Side-chain swaps in a minibinder against a Bacillaceae group-specific protein

The target is a group-specific protein from Bacillaceae. The site consists mainly of β-strands and adjoining loops, and offers hydrophobic side chains, backbone hydrogen-bonding groups and some charge. All structures and binding outcomes described here are computed predictions, and none has been measured.

Target sequence: MKPKRPDKPNLPSIASPLAPPPPLPPVPPPAPPTPPSPIPIPPKFDPCIPIDLCGNIFIQEVLVQPVVLWELGENLTALATISIYNSESSTDPITIEINSNSTHLITVLPGNTNSYTSKYIKSVKILPSSSQNPIYVEGKYCITGRILEK

Starting binder, 93 residues: DEDRRLYQVIIQKDDDYVTIQAYTGEVLAFNQQRPDGRPAKPDYDENGEFLYVGGVTKEELSEIVDEAVEALEESGEDELEFEYDGLDVVVRR

Predicted starting complex, target first:
């Protein structure tokens, strides 16, 4: 009678031999096509105006002034999620100012992603640091959401 | 009963771009960047107002957008390119 040692980390292999999950992956064919709906007439409210964009972040210098990544026009706000990725290869954090009804700061360390969701967003900026040395920062930002009327 | 349409306007000078989303001719959003992913160089006037690509104000951007949208609507095209006061402008539907 040999006690089985746990020699490997719990790799939940699908090849695990002993307790096959219920075999029924739901692979039925997709539901029949939805009957063609007439295109609904949208309500008389403004249609949802989506925001869905991404951009790159790349800094190889001393950054001494803020950089506007995104800004709304006057009298508008947005319900949006701002996502900031700072590459593992970067030497410095990215500090982002998100302006809404108040100012919110996000600091993203190399190798991390951070996000923020708010209803009254007006702008997104990279803030300079007090570093006297050139920095190397690469990353990405994405903004997803919709425009709100005031 | 206004006709509401989305437009994208891109304004370029040298290597810097600003992308503008407009709805029914009103500016919704600005996004300013460079092609290599570096932040566009920020600029400010003497009153502290932010200046966009080419040293233009938000008000001037709105004027360019209005003119671009009007030109696109007049043309019947899906996209136009033109120059405005030393700036390269693309507008599309």
């Amino acid at each position: 009678m040999k006690p089985k040692r746990p020699d490997k980390p719990n790799l939940p292999s699908i090849a695990s031999p002993l307790a096959p999950p219920p075999p029924l992956p739901p692979v039925p064919p997709p539901a029949p096509p939805t009957p063609p709906s007439p295109i609904p007439i949208p309500p008389k409210f403004d249609p949802c105006i989506p925001i869905d964009l991404c951009g790159n972040i790349f800094i190889q210098e001393v950054l001494v002034q803020p950089v506007v990544l995104w800004e709304l026009g006057e009298n508008l706000t947005a319900l949006a999620t701002i996502s900031i990725y700072n590459s593992e290869s970067s030497t410095d954090p990215i500090t982002i100012e998100i302006n809404s009804n108040s100012t919110h700061l996000i600091t993203v360390l190399p190798g991390n992603t951070n996000s923020y969701t708010s209803k009254y967003i007006k702008s997104v900026k990279i803030l300079p640091s007090s570093s006297q040395n050139p920095i190397y920062v690469e990353g990405k930002y994405c903004i997803t959401g919709r425009i709100l009327e005031k | 009963d206004e006709d509401r349409r989305l437009y994208q306007v891109i304004i370029q000078k040298d290597d810097d771009y600003v992308t503008i989303q407009a709805y029914t001719g009103e500016v919704l959003a600005f996004n300013q960047q460079r092609p290599d992913g570096r932040p566009a160089k920020p600029d400010y006037d003497e009153n502290g107002e932010f200046l966009y690509v080419g040293g233009v104000t938000k008000e001037e951007l709105s004027e360019i957008v209005d003119e671009a949208v009007e030109a696109l609507e007049e043309s019947g095209e899906d996209e136009l390119e033109f120059e405005y006061d030393g700036l390269d402008v693309v507008v599309r539907r």

At the start, the binder's third strand makes backbone hydrogen bonds from L28 and F30 to target G73 and E71. On the same strand, A29 rests against target W70 and N31 hydrogen-bonds to target Y141. Binder loops cover target F58, I59, V67 and V68, while binder Y52 and K58 both engage target E71. Each variant is made from, and compared with, the best design so far, called the template.

With Y23->W, predicted binding is about unchanged relative to the template. Position 23, in the binder's second strand, lies against target I49 as either tyrosine or tryptophan. Both rings appear able to cover this aliphatic side chain, and the larger one finds no new partner. Y23 is retained.

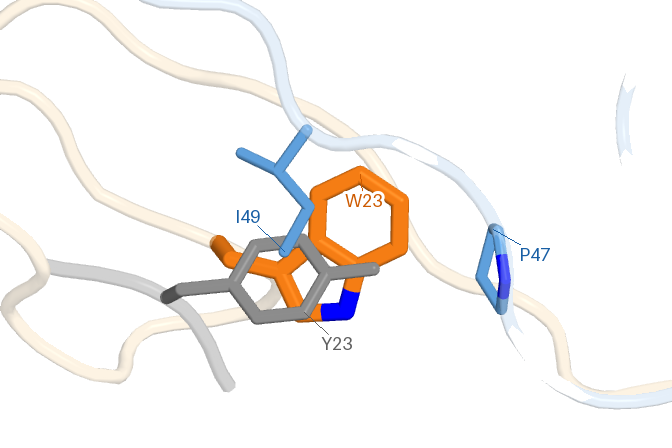
Y23->W near target P47 and I49, with the old side chain in gray, the new one in orange and target residues in blue. Each close-up shows one of several predicted models, with close polar atoms joined by dashes; the text follows the consensus of the predictions, so the two can differ.

In the next variant, L28->M renders the binder less sticky toward the target in the prediction. L28 contacts target L76 while its backbone pairs with target G73. With methionine, the binder cannot be placed reliably. A branched leucine may steady this part of the strand better than a flexible, linear side chain.

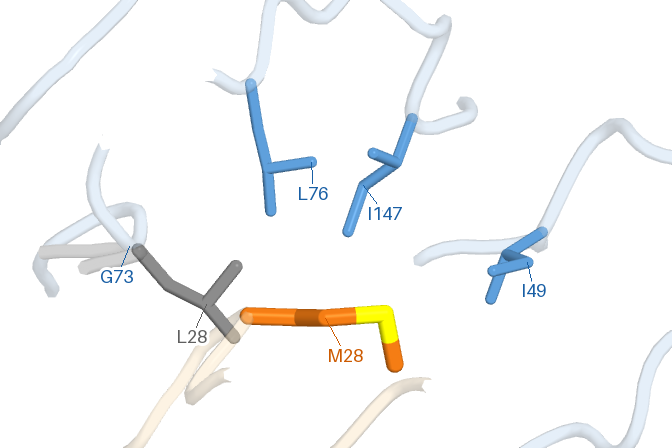
L28->M near target I49, G73, L76 and I147.

Consider P42->N, which is expected to worsen binding. P42 sits in a binder loop against target V67, and the variant has no dependable bound arrangement. Asparagine is polar and frees the backbone, so it may cost both a nonpolar contact and some loop rigidity.

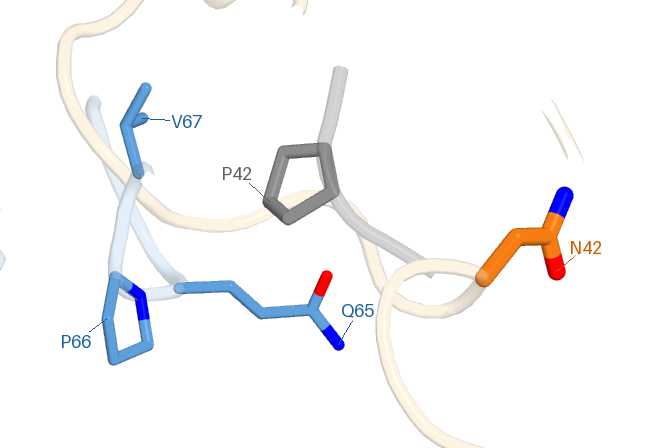
P42->N, overlaid on the template's pose, with target Q65, P66 and V67.

The modelled interface for G37->L is worse than that of the template. This loop glycine only grazes target N56 and F58, and the leucine variant's placement is uncertain. The loop may lack room for a large side chain, or may need backbone angles that favor glycine.

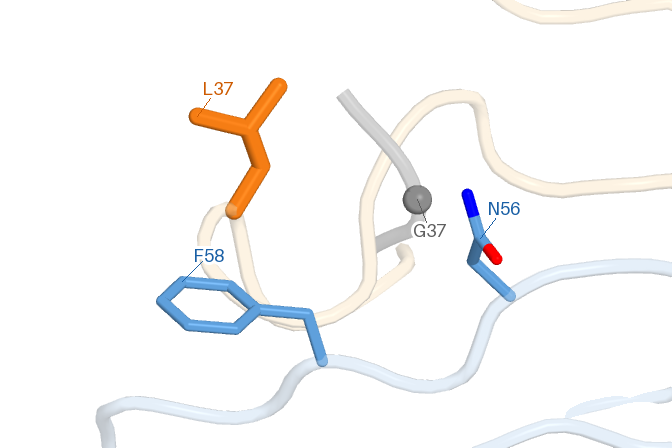
G37->L, overlaid on the template's pose, with target N56 and F58.

Against the template, A29->R gives weaker predicted binding. The alanine methyl group meets target W70 between the two residues that pair with the target backbone. No well-defined complex emerges with arginine, whose length and charge are probably hard to accommodate where the chains run so close.

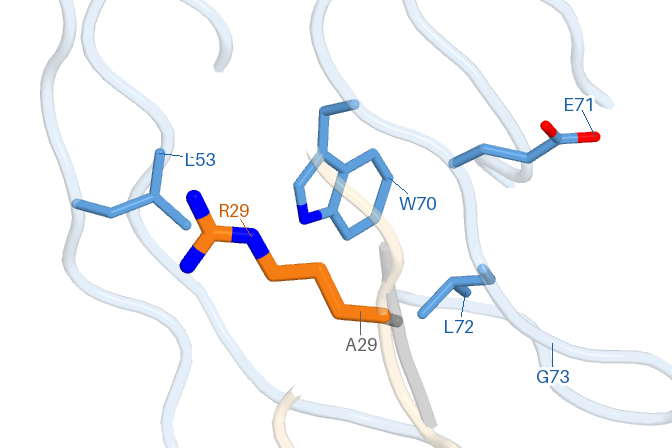
A29->R, overlaid on the template's pose, with target L53 and W70 through G73.

When A29->S is present, the binder's hold on the target is predicted to loosen. Serine is close to alanine in size, yet it too leaves the binding mode unresolved. Bulk alone therefore seems an insufficient explanation, and the two swaps suggest that the spot beside target W70 prefers a side chain both small and nonpolar.

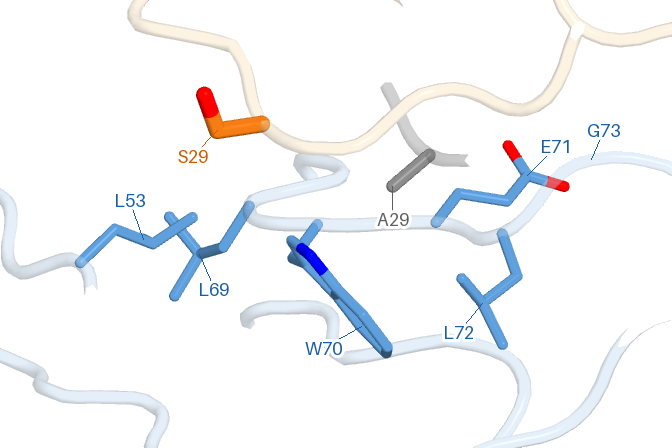
A29->S, overlaid on the template's pose, with target L53 and L69 through G73.

With F50->D, computed binding deteriorates relative to the template. F50 extends from a binder loop onto target V68, whereas the aspartate variant has no reliable position on the target. A short carboxylate is probably a poor substitute for a ring here, since it covers little of the valine and is costly to remove from water.

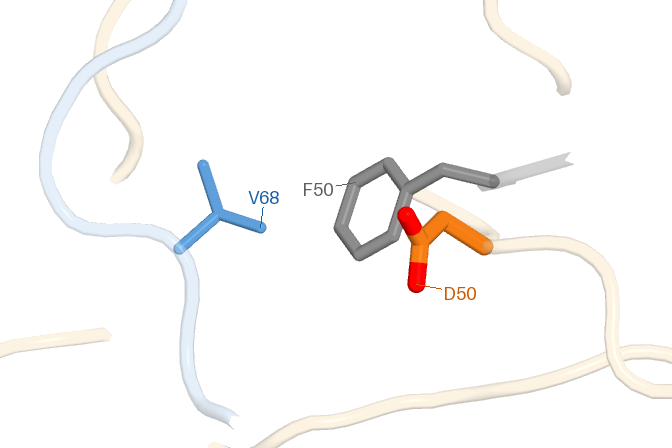
F50->D beside target V68.

The swap L28->E makes the modelled binder less adherent to the target. Glutamate could in principle keep the backbone bond to target G73, but it would bring a charge to the nonpolar contact with target L76, and the docking becomes uncertain. Since methionine also falls short, leucine's shape seems to matter along with its hydrophobicity.

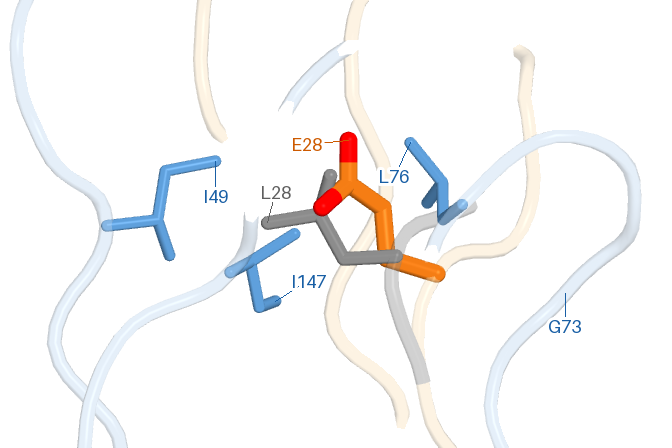
L28->E near target I49, G73, L76 and I147.

Consider next K58->D, which tends to worsen binding in the prediction. K58, in the binder's first helix, forms a salt bridge with target E71. The variant yields no trustworthy complex, plausibly because reversing the charge replaces that attraction with repulsion between two carboxylates.

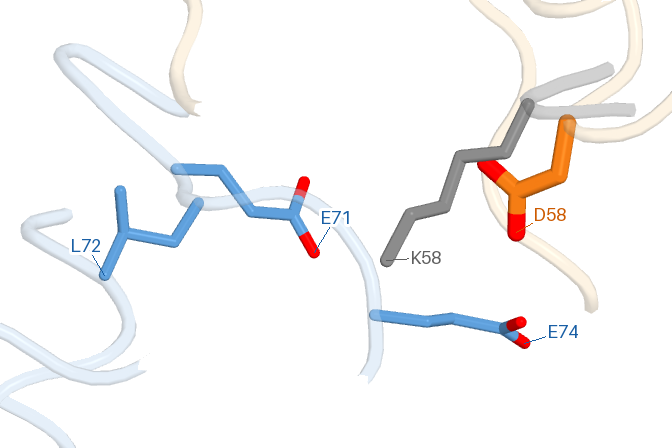
K58->D, overlaid on the template's pose, with target E71, L72 and E74.

For F30->K, the interface is predicted to be poorer than the template's. F30 both pairs with the backbone of target E71 and lies against that residue. Although lysine would complement the glutamate's charge, the variant settles into no clear arrangement. The ring's broad surface and its preference for strands may be worth more here than a possible ion pair.

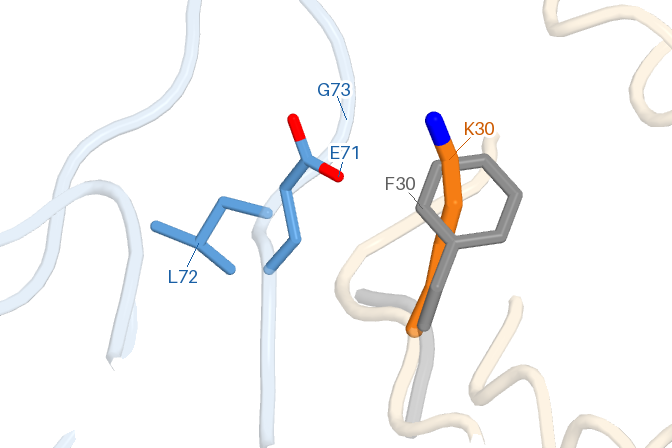
F30->K, overlaid on the template's pose, with target E71, L72 and G73.

Compared with the template, Y23->R is computed to bind more weakly. It removes the ring that covers target I49, and the binder's position becomes doubtful. Given that tryptophan is tolerated, this position appears to accept a large side chain if it is aromatic, but not a flexible, charged one.

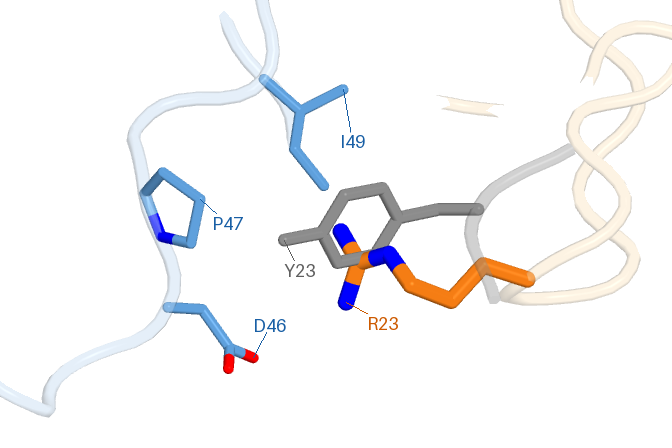
Y23->R, overlaid on the template's pose, with target D46, P47 and I49.

Provided F50->Y is present, the binder's hold is expected to tighten. Tyrosine keeps the contact with target V68, and the binder shifts on the target. Together with the aspartate result, this suggests that a ring suits the valine and that polarity is acceptable at its tip. No hydrogen bond to the target is seen for the added hydroxyl, so the contacts do not explain the gain. This variant becomes the template.

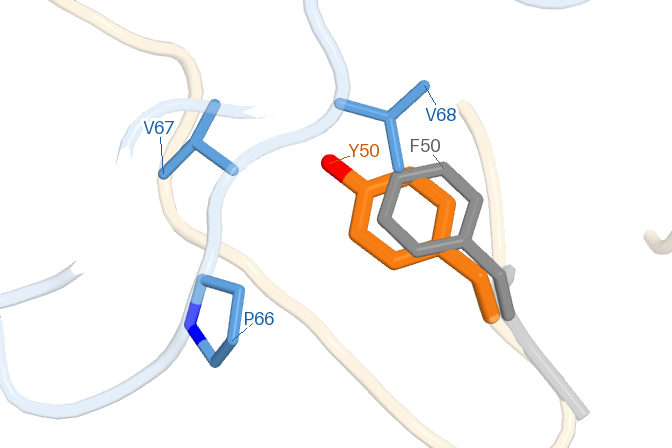
F50->Y near target P66, V67 and V68, with the previous binder overlaid on the new pose.

With A29->S made on the Y50 template, predicted binding deteriorates sharply. A29 now touches target L72 as well as W70, and serine again leaves the binder without a reliable placement. The larger penalty may reflect a more enclosed, nonpolar setting in which a hydroxyl struggles to find a partner. Alanine stays.

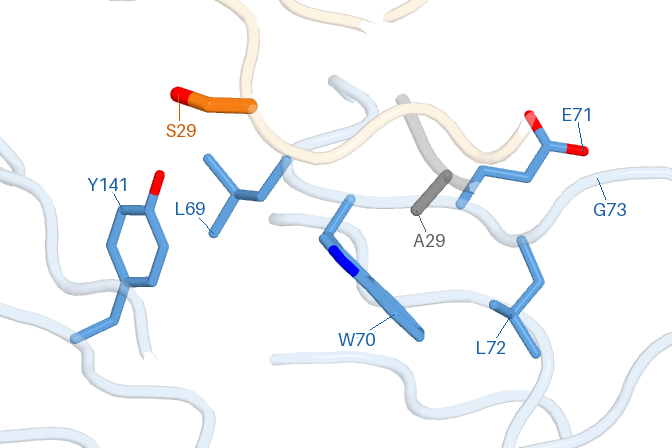
A29->S, overlaid on the template's pose, with target L69 through G73 and Y141.

In the following variant, V56->Y renders the binder stickier toward the target, as modelled. V56, in a binder loop, makes no consistent contact with the target. Tyrosine reaches R5, near the target's N-terminus, and the binder's position adjusts. Aromatic rings often lie favorably along arginine side chains, so this added contact is a plausible source of the gain. Y56 joins Y50 in the template.

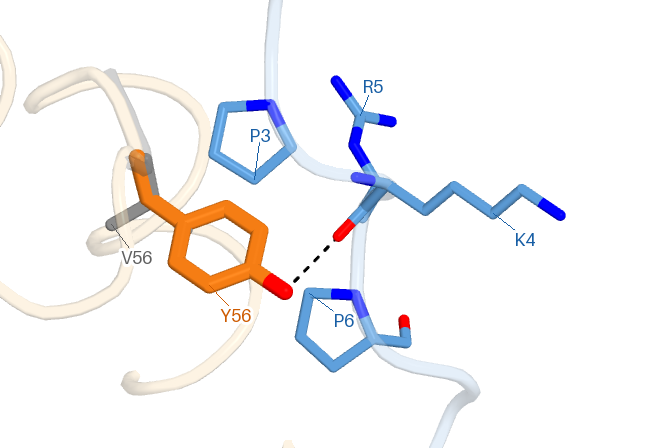
V56->Y near target P3, K4, R5 and P6, with the previous binder overlaid on the new pose.

Take A40->L, which is predicted to worsen binding greatly. The loop residue A40 only brushes target V67. Leucine makes no lasting target contact at all, and the binder adopts a different pose. The extra bulk may disturb the loop that presents binder P39 and P42 to the target. The swap is discarded.

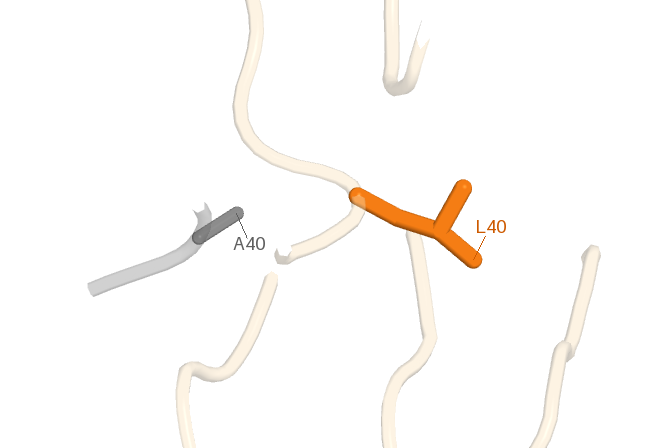
A40->L, with the previous binder overlaid on the new pose and no target residue near enough to be drawn.

The computed interface for I10->L is far worse than that of the template. I10, in the binder's first strand, has only a glancing contact with target L24, yet the variant cannot be docked with any certainty. So slight a contact does not explain the loss. One possibility is that β-branched isoleucine supports the binder's own sheet better than leucine does. I10 is kept.

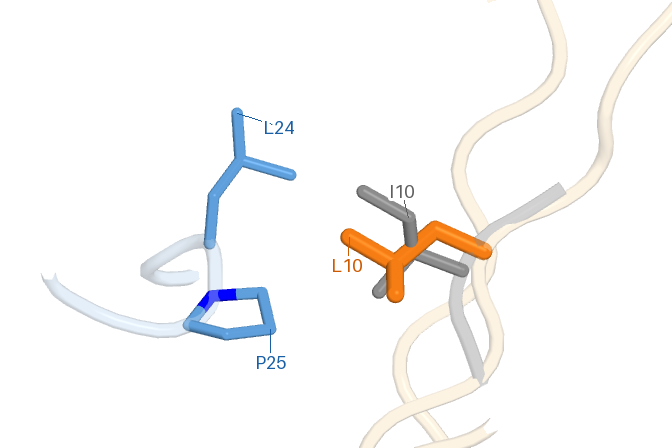
I10->L, overlaid on the template's pose, with target L24 and P25.

Set against the template, N31->Q gives much stronger predicted binding. In the template, N31 touches target L53 and hydrogen-bonds to both target Y141 and the backbone of target L69. Glutamine keeps the L53 and Y141 contacts but gives up the bond to L69, and the binder shifts. The contacts at this position do not by themselves account for the gain. The extra methylene may let the amide reach Y141 while the rest of the binder seats more comfortably. Q31 is carried forward.

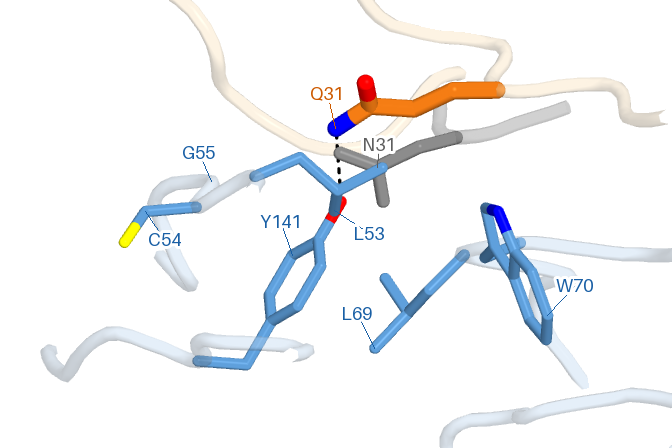
N31->Q among target L53, C54, G55, L69, W70 and Y141.

Once Q31->R is present, the binder's hold is expected to loosen greatly. The swap removes the amide that bonds to target Y141 beside target L53, and no credible bound arrangement remains. Arginine is longer and charged, and its side chain donates hydrogen bonds without accepting them; any of these traits could conflict with this partly hydrophobic spot. The template keeps Q31.

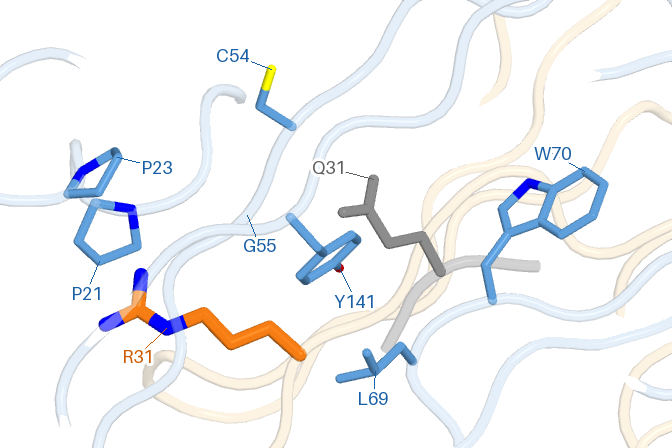
Q31->R, overlaid on the template's pose, with target P21, P23, C54, G55, L69, W70 and Y141.

The best design overall is F50->Y + V56->Y + N31->Q. It is predicted to bind far better than the starting design, and its interface is modelled with confidence.

Final sequence: DEDRRLYQVIIQKDDDYVTIQAYTGEVLAFQQQRPDGRPAKPDYDENGEYLYVGGYTKEELSEIVDEAVEALEESGEDELEFEYDGLDVVVRR

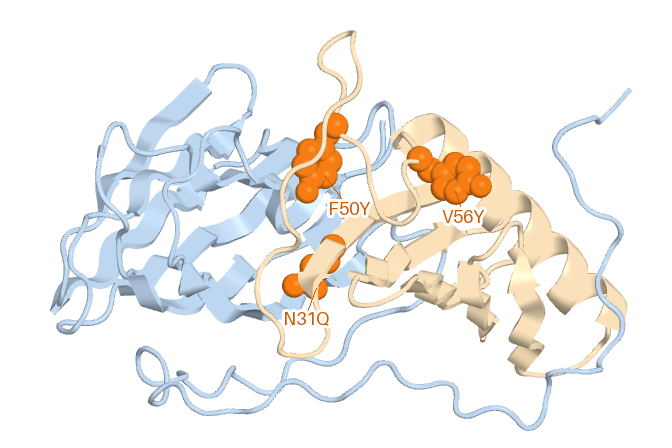
The whole final complex, with the target in pale blue, the binder in pale orange and the side chains that differ from the start as orange spheres.

The predictions favor a binder whose third strand pairs with the backbone of target E71 and G73 and carries closely fitted side chains. These are leucine at 28 against target I49 and L76, a small nonpolar residue at 29 against target W70, and phenylalanine rather than lysine at 30. At 31 they favor a neutral amide reaching target Y141, with glutamine well ahead of asparagine.

Around that strand, the predictions favor aromatic residues: tyrosine or tryptophan at 23 on target I49, tyrosine at 50 on target V68, and tyrosine at 56 on target R5. A positive charge at 58 suits target E71 and E74, and proline at 42 suits target Q65 and V67. The final model also sets binder R38 on target F58, binder P39 on target I57 and L69, and binder Y44 on target Q65 and P66, although no variant tests these contacts.

The predictions disfavor charged replacements at binder positions 23, 28 through 31 and 50, an acid at 58, and even small polar residues at 29 and 42. They also disfavor leucine in place of the small loop residues G37 and A40. Seemingly conservative swaps call for care as well, since both L28->M and I10->L weaken predicted binding.